The target is a ribonuclease inhibitor from Pseudomonadota.

Target sequence: MTKTLTLEGARIRDIASFYAEVNRVFMAGENWTLGESLDAFEDMLHGGYGAIAGREPVRLVWKDLEASRSALGAEATAAQLRAKLQRPDLFDVARIGRQLDAVERGEGPTYFDTILHILAGHPNIELVAA

Starting nanobody, numbered sequentially along the chain: QVQLVETGGGLVQPGGSLRLSCTASGFTFSLIFMNWVRQAPGKGLEWLSRIFTDASRTKYADSVKGRFTISRDNAKNTLYLQMNSLQPDDTAVYFCARENILLGDGLDALDSWGQGTQVTVSS

Structure prediction before any mutation:
């Protein structure tokens, strides 16, 4: 039987609530909390901890996926990029500024687009929109 | 193994139209941005258009905006380029390409390419 994990897209209203839902679904068996970064999310998908064991087949059901696409869309992405621009000690502000400009024109990848691309790199995980 | 196969090229008169297709396999097509690029004789690669995973979101180079339309059918793993009002300087080999958005932007982010289809616009 293929393991099924379900993300409740109605609970995802922004980047923080996306990670709250990821932690609820994937990290319930752990005694620590996944950090709120796409690098941490991808690391978790490799199956060394959390709900996925190794490269086992997983059916990832994303309920209300289009609501999550909107919640993690251009507005949320632009807000995160603006926050990074306030930390030139941590981020390349020229690059972040170009990314922000593209997102504000509707031409850059959103946070949601990046999550989908990360999932595409893990072919043992079948994404199902519900 | 990632495979991209373009079809639909050919000879067309100025002002004419062609529709190119690209059939994809070996990856989860619906989760990936797809692109069209061309190379005219003796010239470098020219990026033309991108389509997002949400097929209503698209981007075009100024040289083709208003004349070309990119679209996708995720159920058929197929990318399309509708080309209208073709002129002789649209003569080129046309490639479909898969984007890796983690590699950045532009041509350098295109990590898999088809072998291309020839489009010739001549009277």
């Amino acid at each position: 039987m293929t393991k099924t994990l379900t993300l409740e897209g109605a609970r995802i209203r922004d980047i923080a609530s996306f990670y709250a839902e990821v932690n609820r679904v994937f990290m319930a068996g752990e005694n620590w909390t996944l950090g709120e970064s796409l690098d941490a999310f991808e690391d978790m998908l490799h199956g060394g901890y959390g709900a996925i064991a190794g490269r086992e087949p997983v059916r990832l059901v994303w309920k209300d996926l289009e609501a999550s696409r909107s919640a993690l869309g251009a507005e949320a992405t632009a807000a995160q990029l603006r926050a990074k621009l306030q930390r030139p000690d941590l981020f390349d502000v020229a690059r972040i500024g170009r990314q922000l400009d593209a997102v504000e024109r509707g031409e850059g990848p959103t946070y949601f687009d990046t999550i989908l691309h990360i999932l595409a790199g893990h072919p043992n995980i079948e994404l199902v929109a519900a | 193994q990632v495979q991209l196969v373009e079809t639909g090229g050919g000879l067309v008169q100025p002002g004419g139209s062609l529709r190119l297709s690209c059939t994809a396999s070996g990856f989860t097509f619906s989760l990936i941005f797809m692109n069209w690029v061309r190379q005219a004789p003796g010239k470098g690669l020219e990026w033309l258009s991108r389509i997002f995973t949400d097929a209503s979101r698209t981007k075009y180079a100024d040289s083709v905006k208003g004349r070309f339309t990119i679209s996708r059918d995720n159920a058929k793993n197929t990318l399309y380029l509708q080309m209208n009002s073709l002129q002789p300087d649209d003569t080129a080999v046309y490639f479909c390409a898969r984007e890796n958005i983690l590699l950045g932007d532009g041509l350098d982010a295109l990590d898999s390419w088809g072998q291309g289809t020839q489009v010739t616009v001549s009277s």

All structures and binding effects described here were computed, and none were measured.

## Mutant 1: L31→F

Due to L31→F in CDR1, the predicted interaction was undermined. Leucine had rested against target L116, L119 and A120. Phenylalanine traded L119 for L127, and its backbone hydrogen-bonded to target H117. Binder F33, F52 and T53 gained contacts, but binder N100 lost its hydrogen bond and packing with H117, which may have outweighed those gains. The starting nanobody remained the working design.

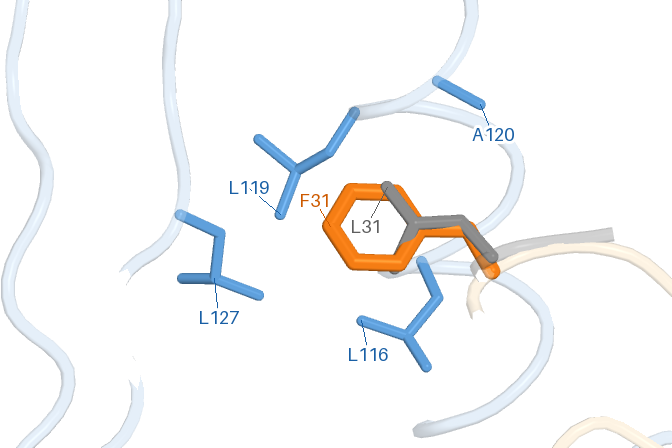
L31→F beside target L116, L119, A120 and L127, with the old side chain gray, the new one orange and target residues blue. Dashes in these pictures mark polar contacts in a single prediction; the text follows the consensus of the predictions, so the two can differ.

## Mutant 2: L102→I

The L102→I mutant underperformed the working design in predicted binding. Both side chains at this CDR3 position lay against target H117, so the contacts did not explain the loss. Leucine was kept.

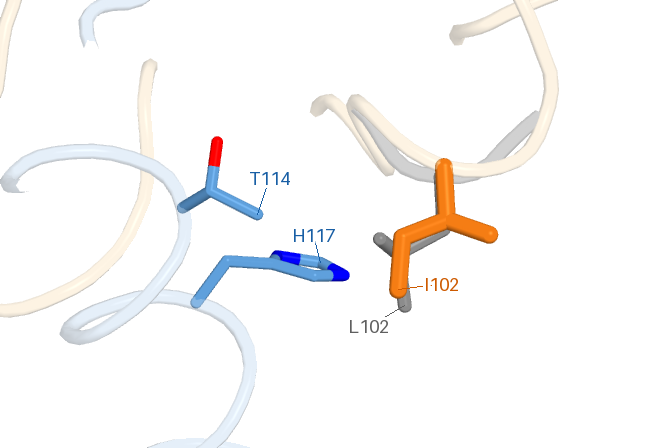
L102→I with target T114 and H117.

## Mutant 3: F33→Y

In terms of binding the target, F33→Y was predicted to make the nanobody far inferior to the working design. The CDR1 phenylalanine had sat against target P109 and D113, whereas the mutant could not be placed reliably. There may have been no room for the added hydroxyl, and the mutation was dropped.

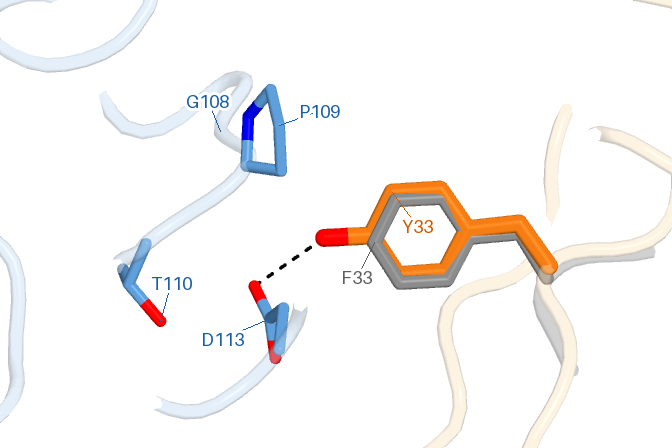
F33→Y with target G108, P109, T110 and D113.

## Mutant 4: I101→F and L102→Y

Together, I101→F and L102→Y left the modelled hold on the target looser than the working design's. In CDR3, F101 kept isoleucine's contacts with target P109, T114 and H117, while Y102 retained H117 and also reached T114. The contacts gave no clear reason for the decline, and neither aromatic ring could be blamed alone. Both were discarded.

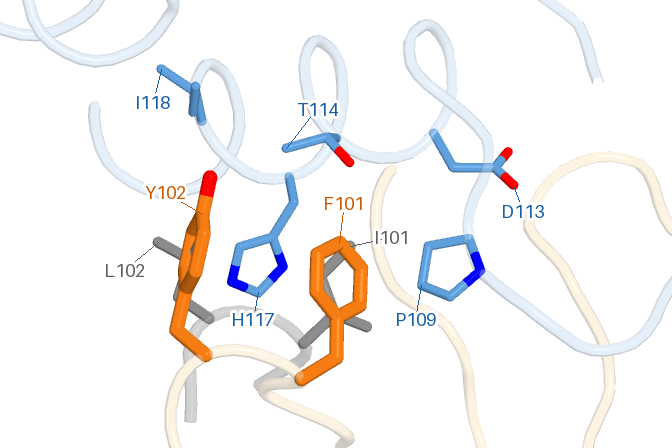
I101→F and L102→Y with target P109, D113, T114, H117 and I118.

## Mutant 5: N100→T

With N100→T in CDR3, the computed interaction was severely weakened. Asparagine had both touched and hydrogen-bonded to target H117, and no dependable binding arrangement emerged for the mutant. Threonine is also polar, but its shorter, branched side chain probably could not reproduce the amide's reach. N100 stayed.

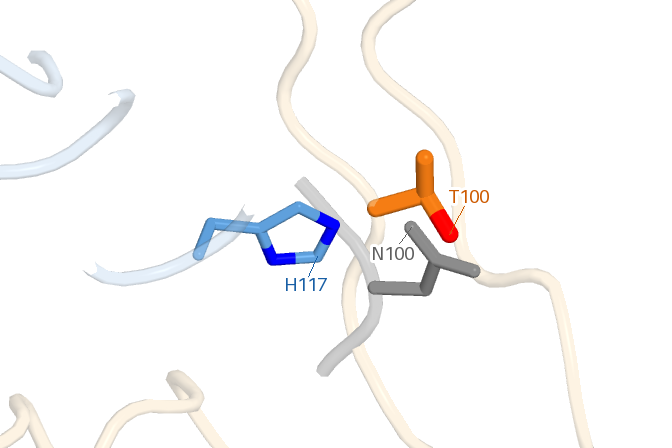
N100→T with target H117.

## Mutant 6: T53→L

The T53→L mutant's predicted binding fell far short of the working design's. This CDR2 threonine had hydrogen-bonded to target R69 and leaned on L116. With leucine, the nanobody's position became uncertain. Extra bulk or the missing hydroxyl could have been responsible, and threonine was retained.

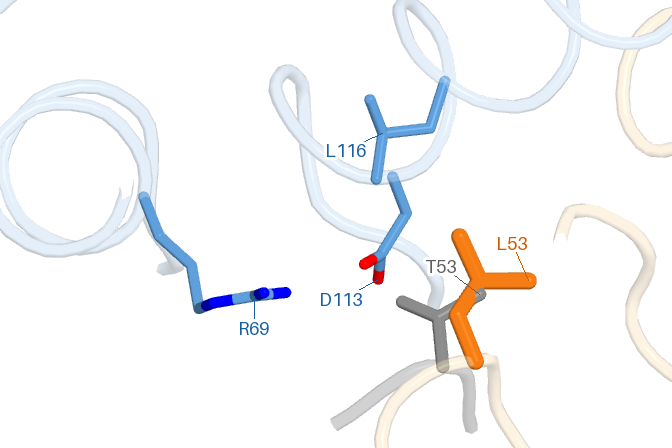
T53→L with target R69, D113 and L116.

## Mutant 7: I32→T and I101→M

For target binding, I32→T with I101→M was expected to be much inferior to the working design. I32 in CDR1 had contacted target A120, and I101 in CDR3 had covered target P109, T114 and H117. The mutant gave no trustworthy complex, and the effect of polarity at one site could not be separated from that of flexibility at the other. Neither mutation was kept.

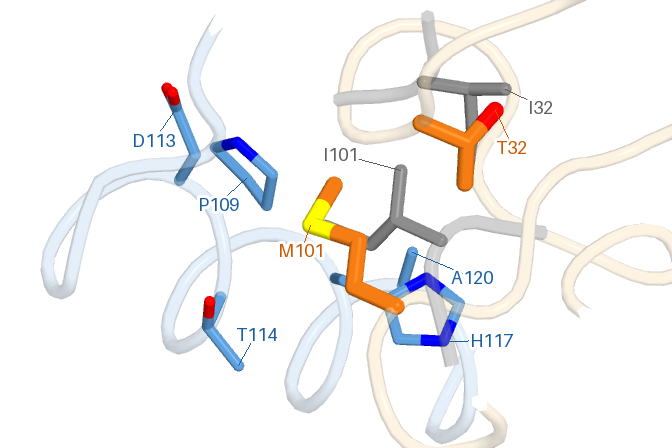
I32→T and I101→M with target P109, D113, T114, H117 and A120.

## Mutant 8: I32→S

I32→S left the predicted grip far looser than the working design's. Isoleucine had offered a nonpolar surface to A120 on the target helix, and the serine mutant had no well-defined placement. Along with the previous mutant, this suggested that small polar side chains suited the position poorly. I32 remained.

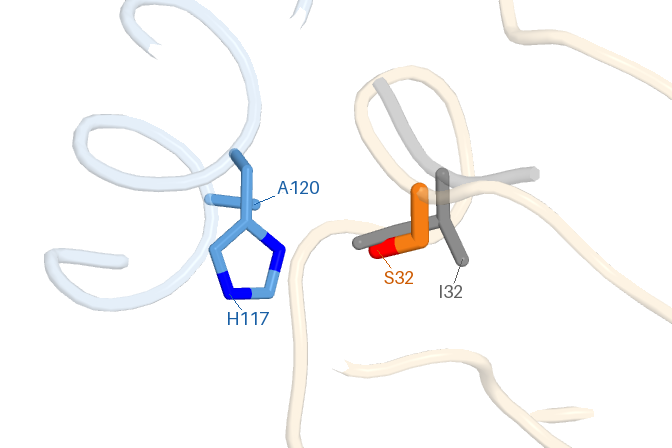
I32→S with target H117 and A120.

## Mutant 9: K59→R

After K59→R in CDR2, the predicted interaction was essentially undisturbed. Arginine preserved the positive charge and lay along target E107, as lysine had. It added a hydrogen bond to the backbone of target G106, but this brought no evident benefit, and the working design kept lysine.

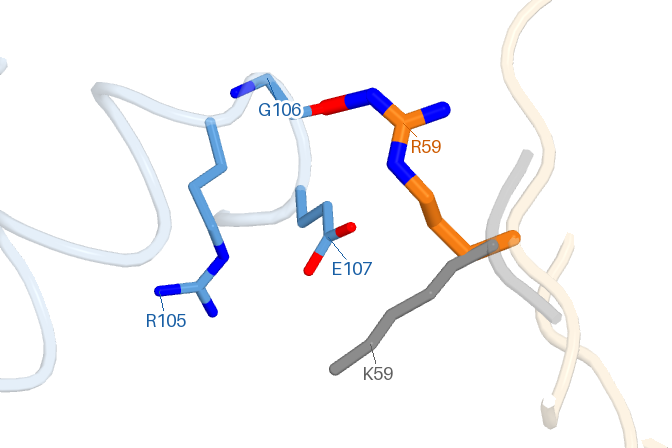
K59→R with target R105, G106 and E107.

## Mutant 10: F52→Y

The F52→Y mutant outperformed the working design in computed binding. The CDR2 ring still rested on target E107, and tyrosine added a hydrogen bond to that residue's backbone. Loops often leave backbone groups available for bonding, so the hydroxyl probably found a partner without sacrificing ring packing. Y52 became part of the working design.

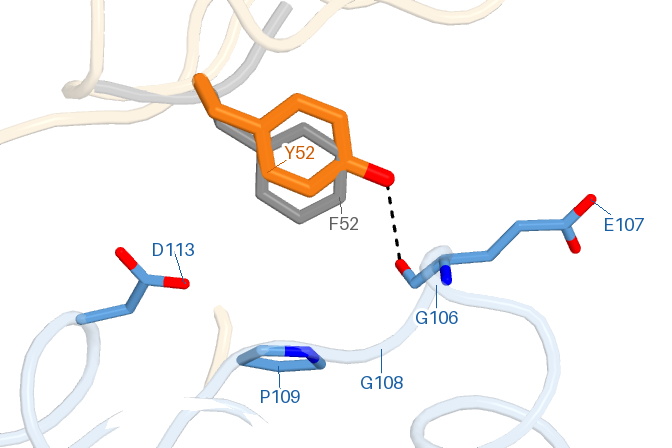
F52→Y with target G106, E107, G108, P109 and D113.

## Mutant 11: T53→I

In predicted binding, T53→I made the nanobody far inferior to the updated working design. Isoleucine kept the contact with target L116 and added D113, but lost the hydrogen bond to target R69. Binder D54 also left R69, while binder L31 reached target L127. As with leucine, a larger nonpolar side chain seemed a poor fit here. T53 was kept.

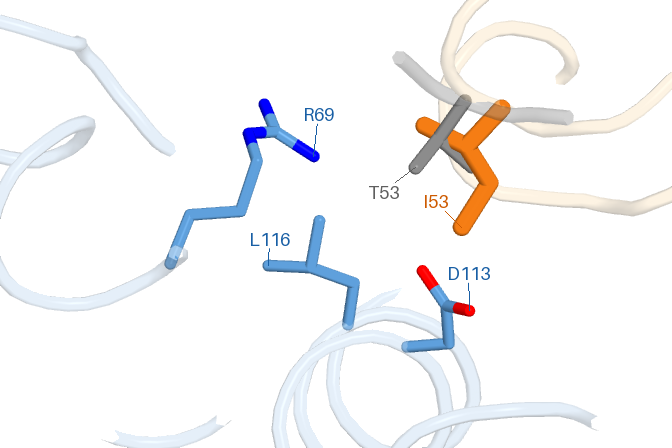
T53→I with target R69, D113 and L116.

## Mutant 12: I101→A and D105→G

The CDR3 pair I101→A and D105→G left the modelled hold tighter than the working design's. I101 had by then been touching target P109, D113, T114 and H117, and alanine kept all but H117. Binder D105 had made no stable target contact, and glycine only grazed P109.

Elsewhere, binder L102 spread onto target T114 and I118, and the backbones of binder T28 and target A120 formed a hydrogen bond. Binder T53 and D54 gave up their contacts with target R69, and T53 also left target L116, so these were apparently dispensable in this setting. The smaller residues may have let CDR3 settle more closely against the helix, although neither was tested alone. Both were carried forward with Y52.

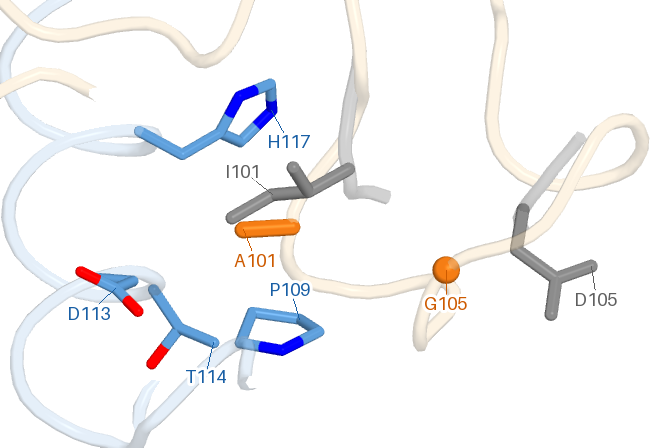
I101→A and D105→G with target P109, D113, T114 and H117.

## Mutant 13: L31→F and F33→Y

Due to L31→F and F33→Y, the predicted interaction was greatly undermined. The nanobody shifted on the target. Position 31 lost its seat on target L116, L119, A120 and L127, and position 33 moved from target P109 and D113 to W32, L34, G35 and A40, hydrogen-bonding to the G35 backbone. Binder T28 and Y52 lost their hydrogen bonds, and binder K59 its packing against target E107. Each mutation had been unfavorable alone, and the pair was also dropped.

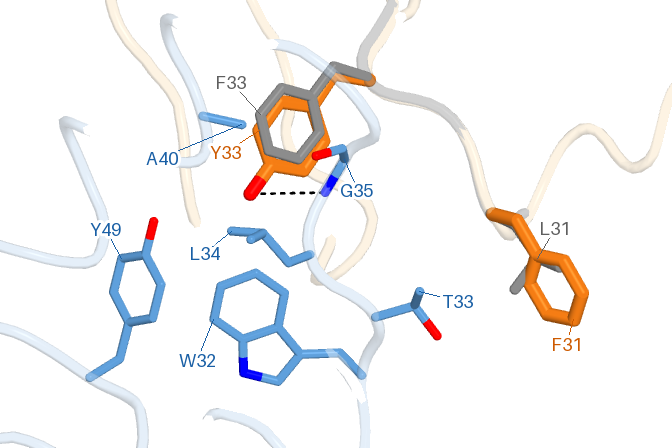
L31→F and F33→Y, with the old binder laid onto the new pose, beside target W32, T33, L34, G35, A40 and Y49.

## Mutant 14: L102→R

The L102→R mutant's predicted binding trailed the working design's. Arginine maintained leucine's contacts with target T114, H117 and I118 and formed salt bridges with target D39 and E42. The binder's backbone gained a hydrogen bond from A101 to T114 but lost the one from L103 to target R95. That loss, or the cost of partly burying a charge, may have exceeded the value of the salt bridges. L102 stayed.

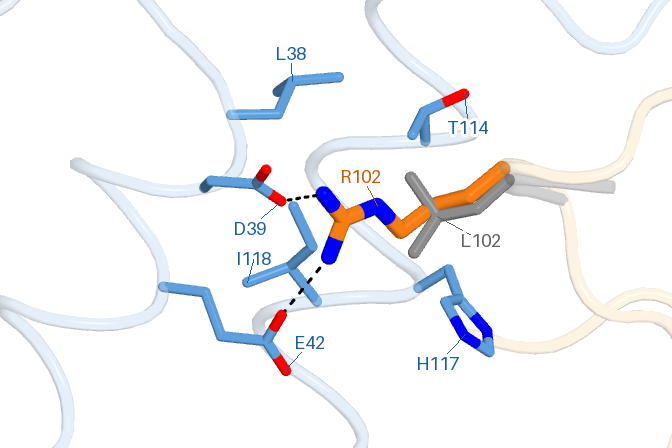
L102→R with target L38, D39, E42, T114, H117 and I118.

## Mutant 15: E99→Q

As a binder, the E99→Q mutant was predicted to be far inferior to the working design. This CDR3 glutamate had only brushed target P109 and H117, and glutamine brushed H117 alone. Yet the nanobody moved, losing the hydrogen bonds from its R57 and L103 to target G106 and R95, respectively, and the contact of its A101 with target D113. The charge may have helped organize the binding loops. E99 was retained.

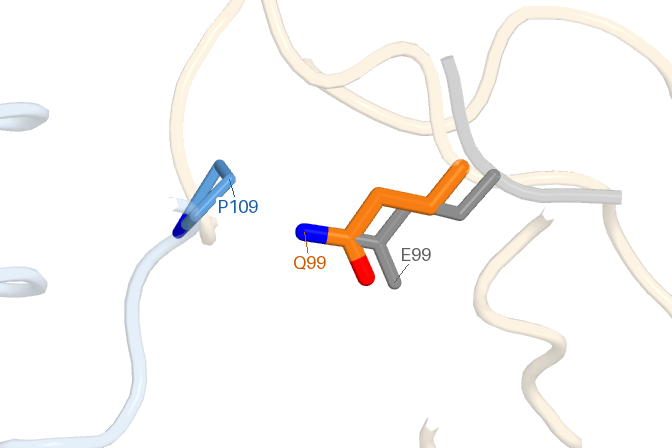
E99→Q with target P109.

## Mutant 16: D111→H

D111→H left the computed hold much looser than the working design's. The CDR3 aspartate had made only glancing contact with target H117, and histidine had no persistent target contact. Binder L102 gained target L38, but binder N100 lost its hydrogen bond and packing with H117, and binder A101 left target D113. Aspartate plausibly supported the loop shape that presented N100, and it was kept.

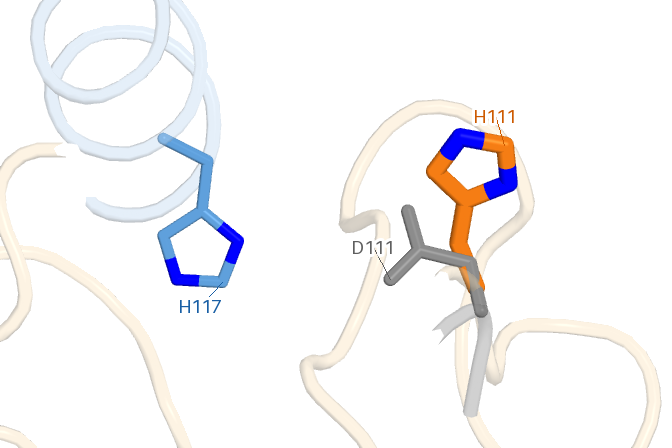
D111→H with target H117.

## Mutant 17: I32→S and K59→N

With I32→S and K59→N, the predicted interaction was weakened. I32 had lain against target H117 and A120, whereas serine scarcely reached A120. K59 had packing and a salt bridge with target E107, which asparagine only skimmed. Binder A101 exchanged target D113 for H117, and binder L103 lost its backbone hydrogen bond to target R95. Serine had already been unfavorable alone, but the share due to K59→N was not isolated. Neither was adopted.

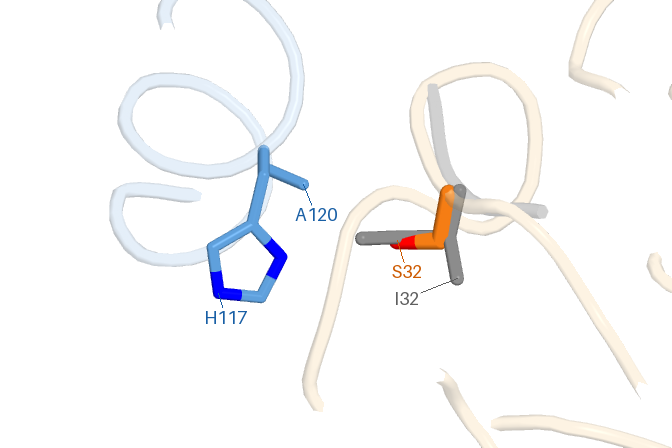
I32→S with target H117 and A120.

## The resulting design

The best design overall was mutant 12, carrying F52→Y, I101→A and D105→G. It was predicted to bind far better than the starting nanobody, and its interface was modelled with confidence.

Final sequence: QVQLVETGGGLVQPGGSLRLSCTASGFTFSLIFMNWVRQAPGKGLEWLSRIYTDASRTKYADSVKGRFTISRDNAKNTLYLQMNSLQPDDTAVYFCARENALLGGGLDALDSWGQGTQVTVSS

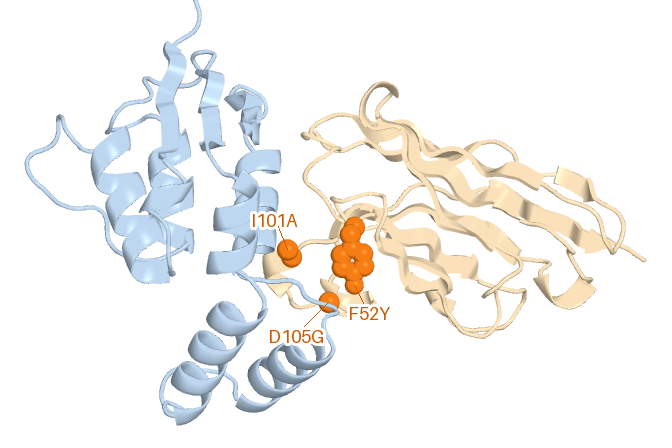
The whole final complex, with the target pale blue, the binder pale orange and side chains that differ from the start as orange spheres.

## What the predictions favor

The predictions favored a binder spanning the target's G106–P109 loop and its helical surface from D113 to A120. The loop was best met with polar groups. Binder R50 and Y52 hydrogen-bonded to the backbone of target E107, binder R57 to that of target G106, and binder K59 paired with the E107 side chain. Tyrosine was preferred to phenylalanine at position 52, while arginine did about as well as lysine at 59.

The helical surface mostly suited nonpolar side chains of modest size: binder L31 against target L116, L119, A120 and L127, binder I32 against H117 and A120, and binder L102 against T114, H117 and I118. Binder F33 supplied a plain aromatic ring over target P109 and D113, and binder N100 an amide for target H117. Backbone hydrogen bonds joined binder T28 to target A120 and binder L103 to target R95. Small residues at binder positions 101 and 105 were favored as a pair.

On the binder, the predictions argued against phenylalanine at 31, tyrosine at 33, paired aromatics at 101 and 102, small polar residues at 32, larger aliphatic residues at 53, threonine at 100, and isoleucine or arginine at 102. They also favored keeping the acidic E99 and D111, which hardly met the target but whose replacement came with large predicted losses in binding.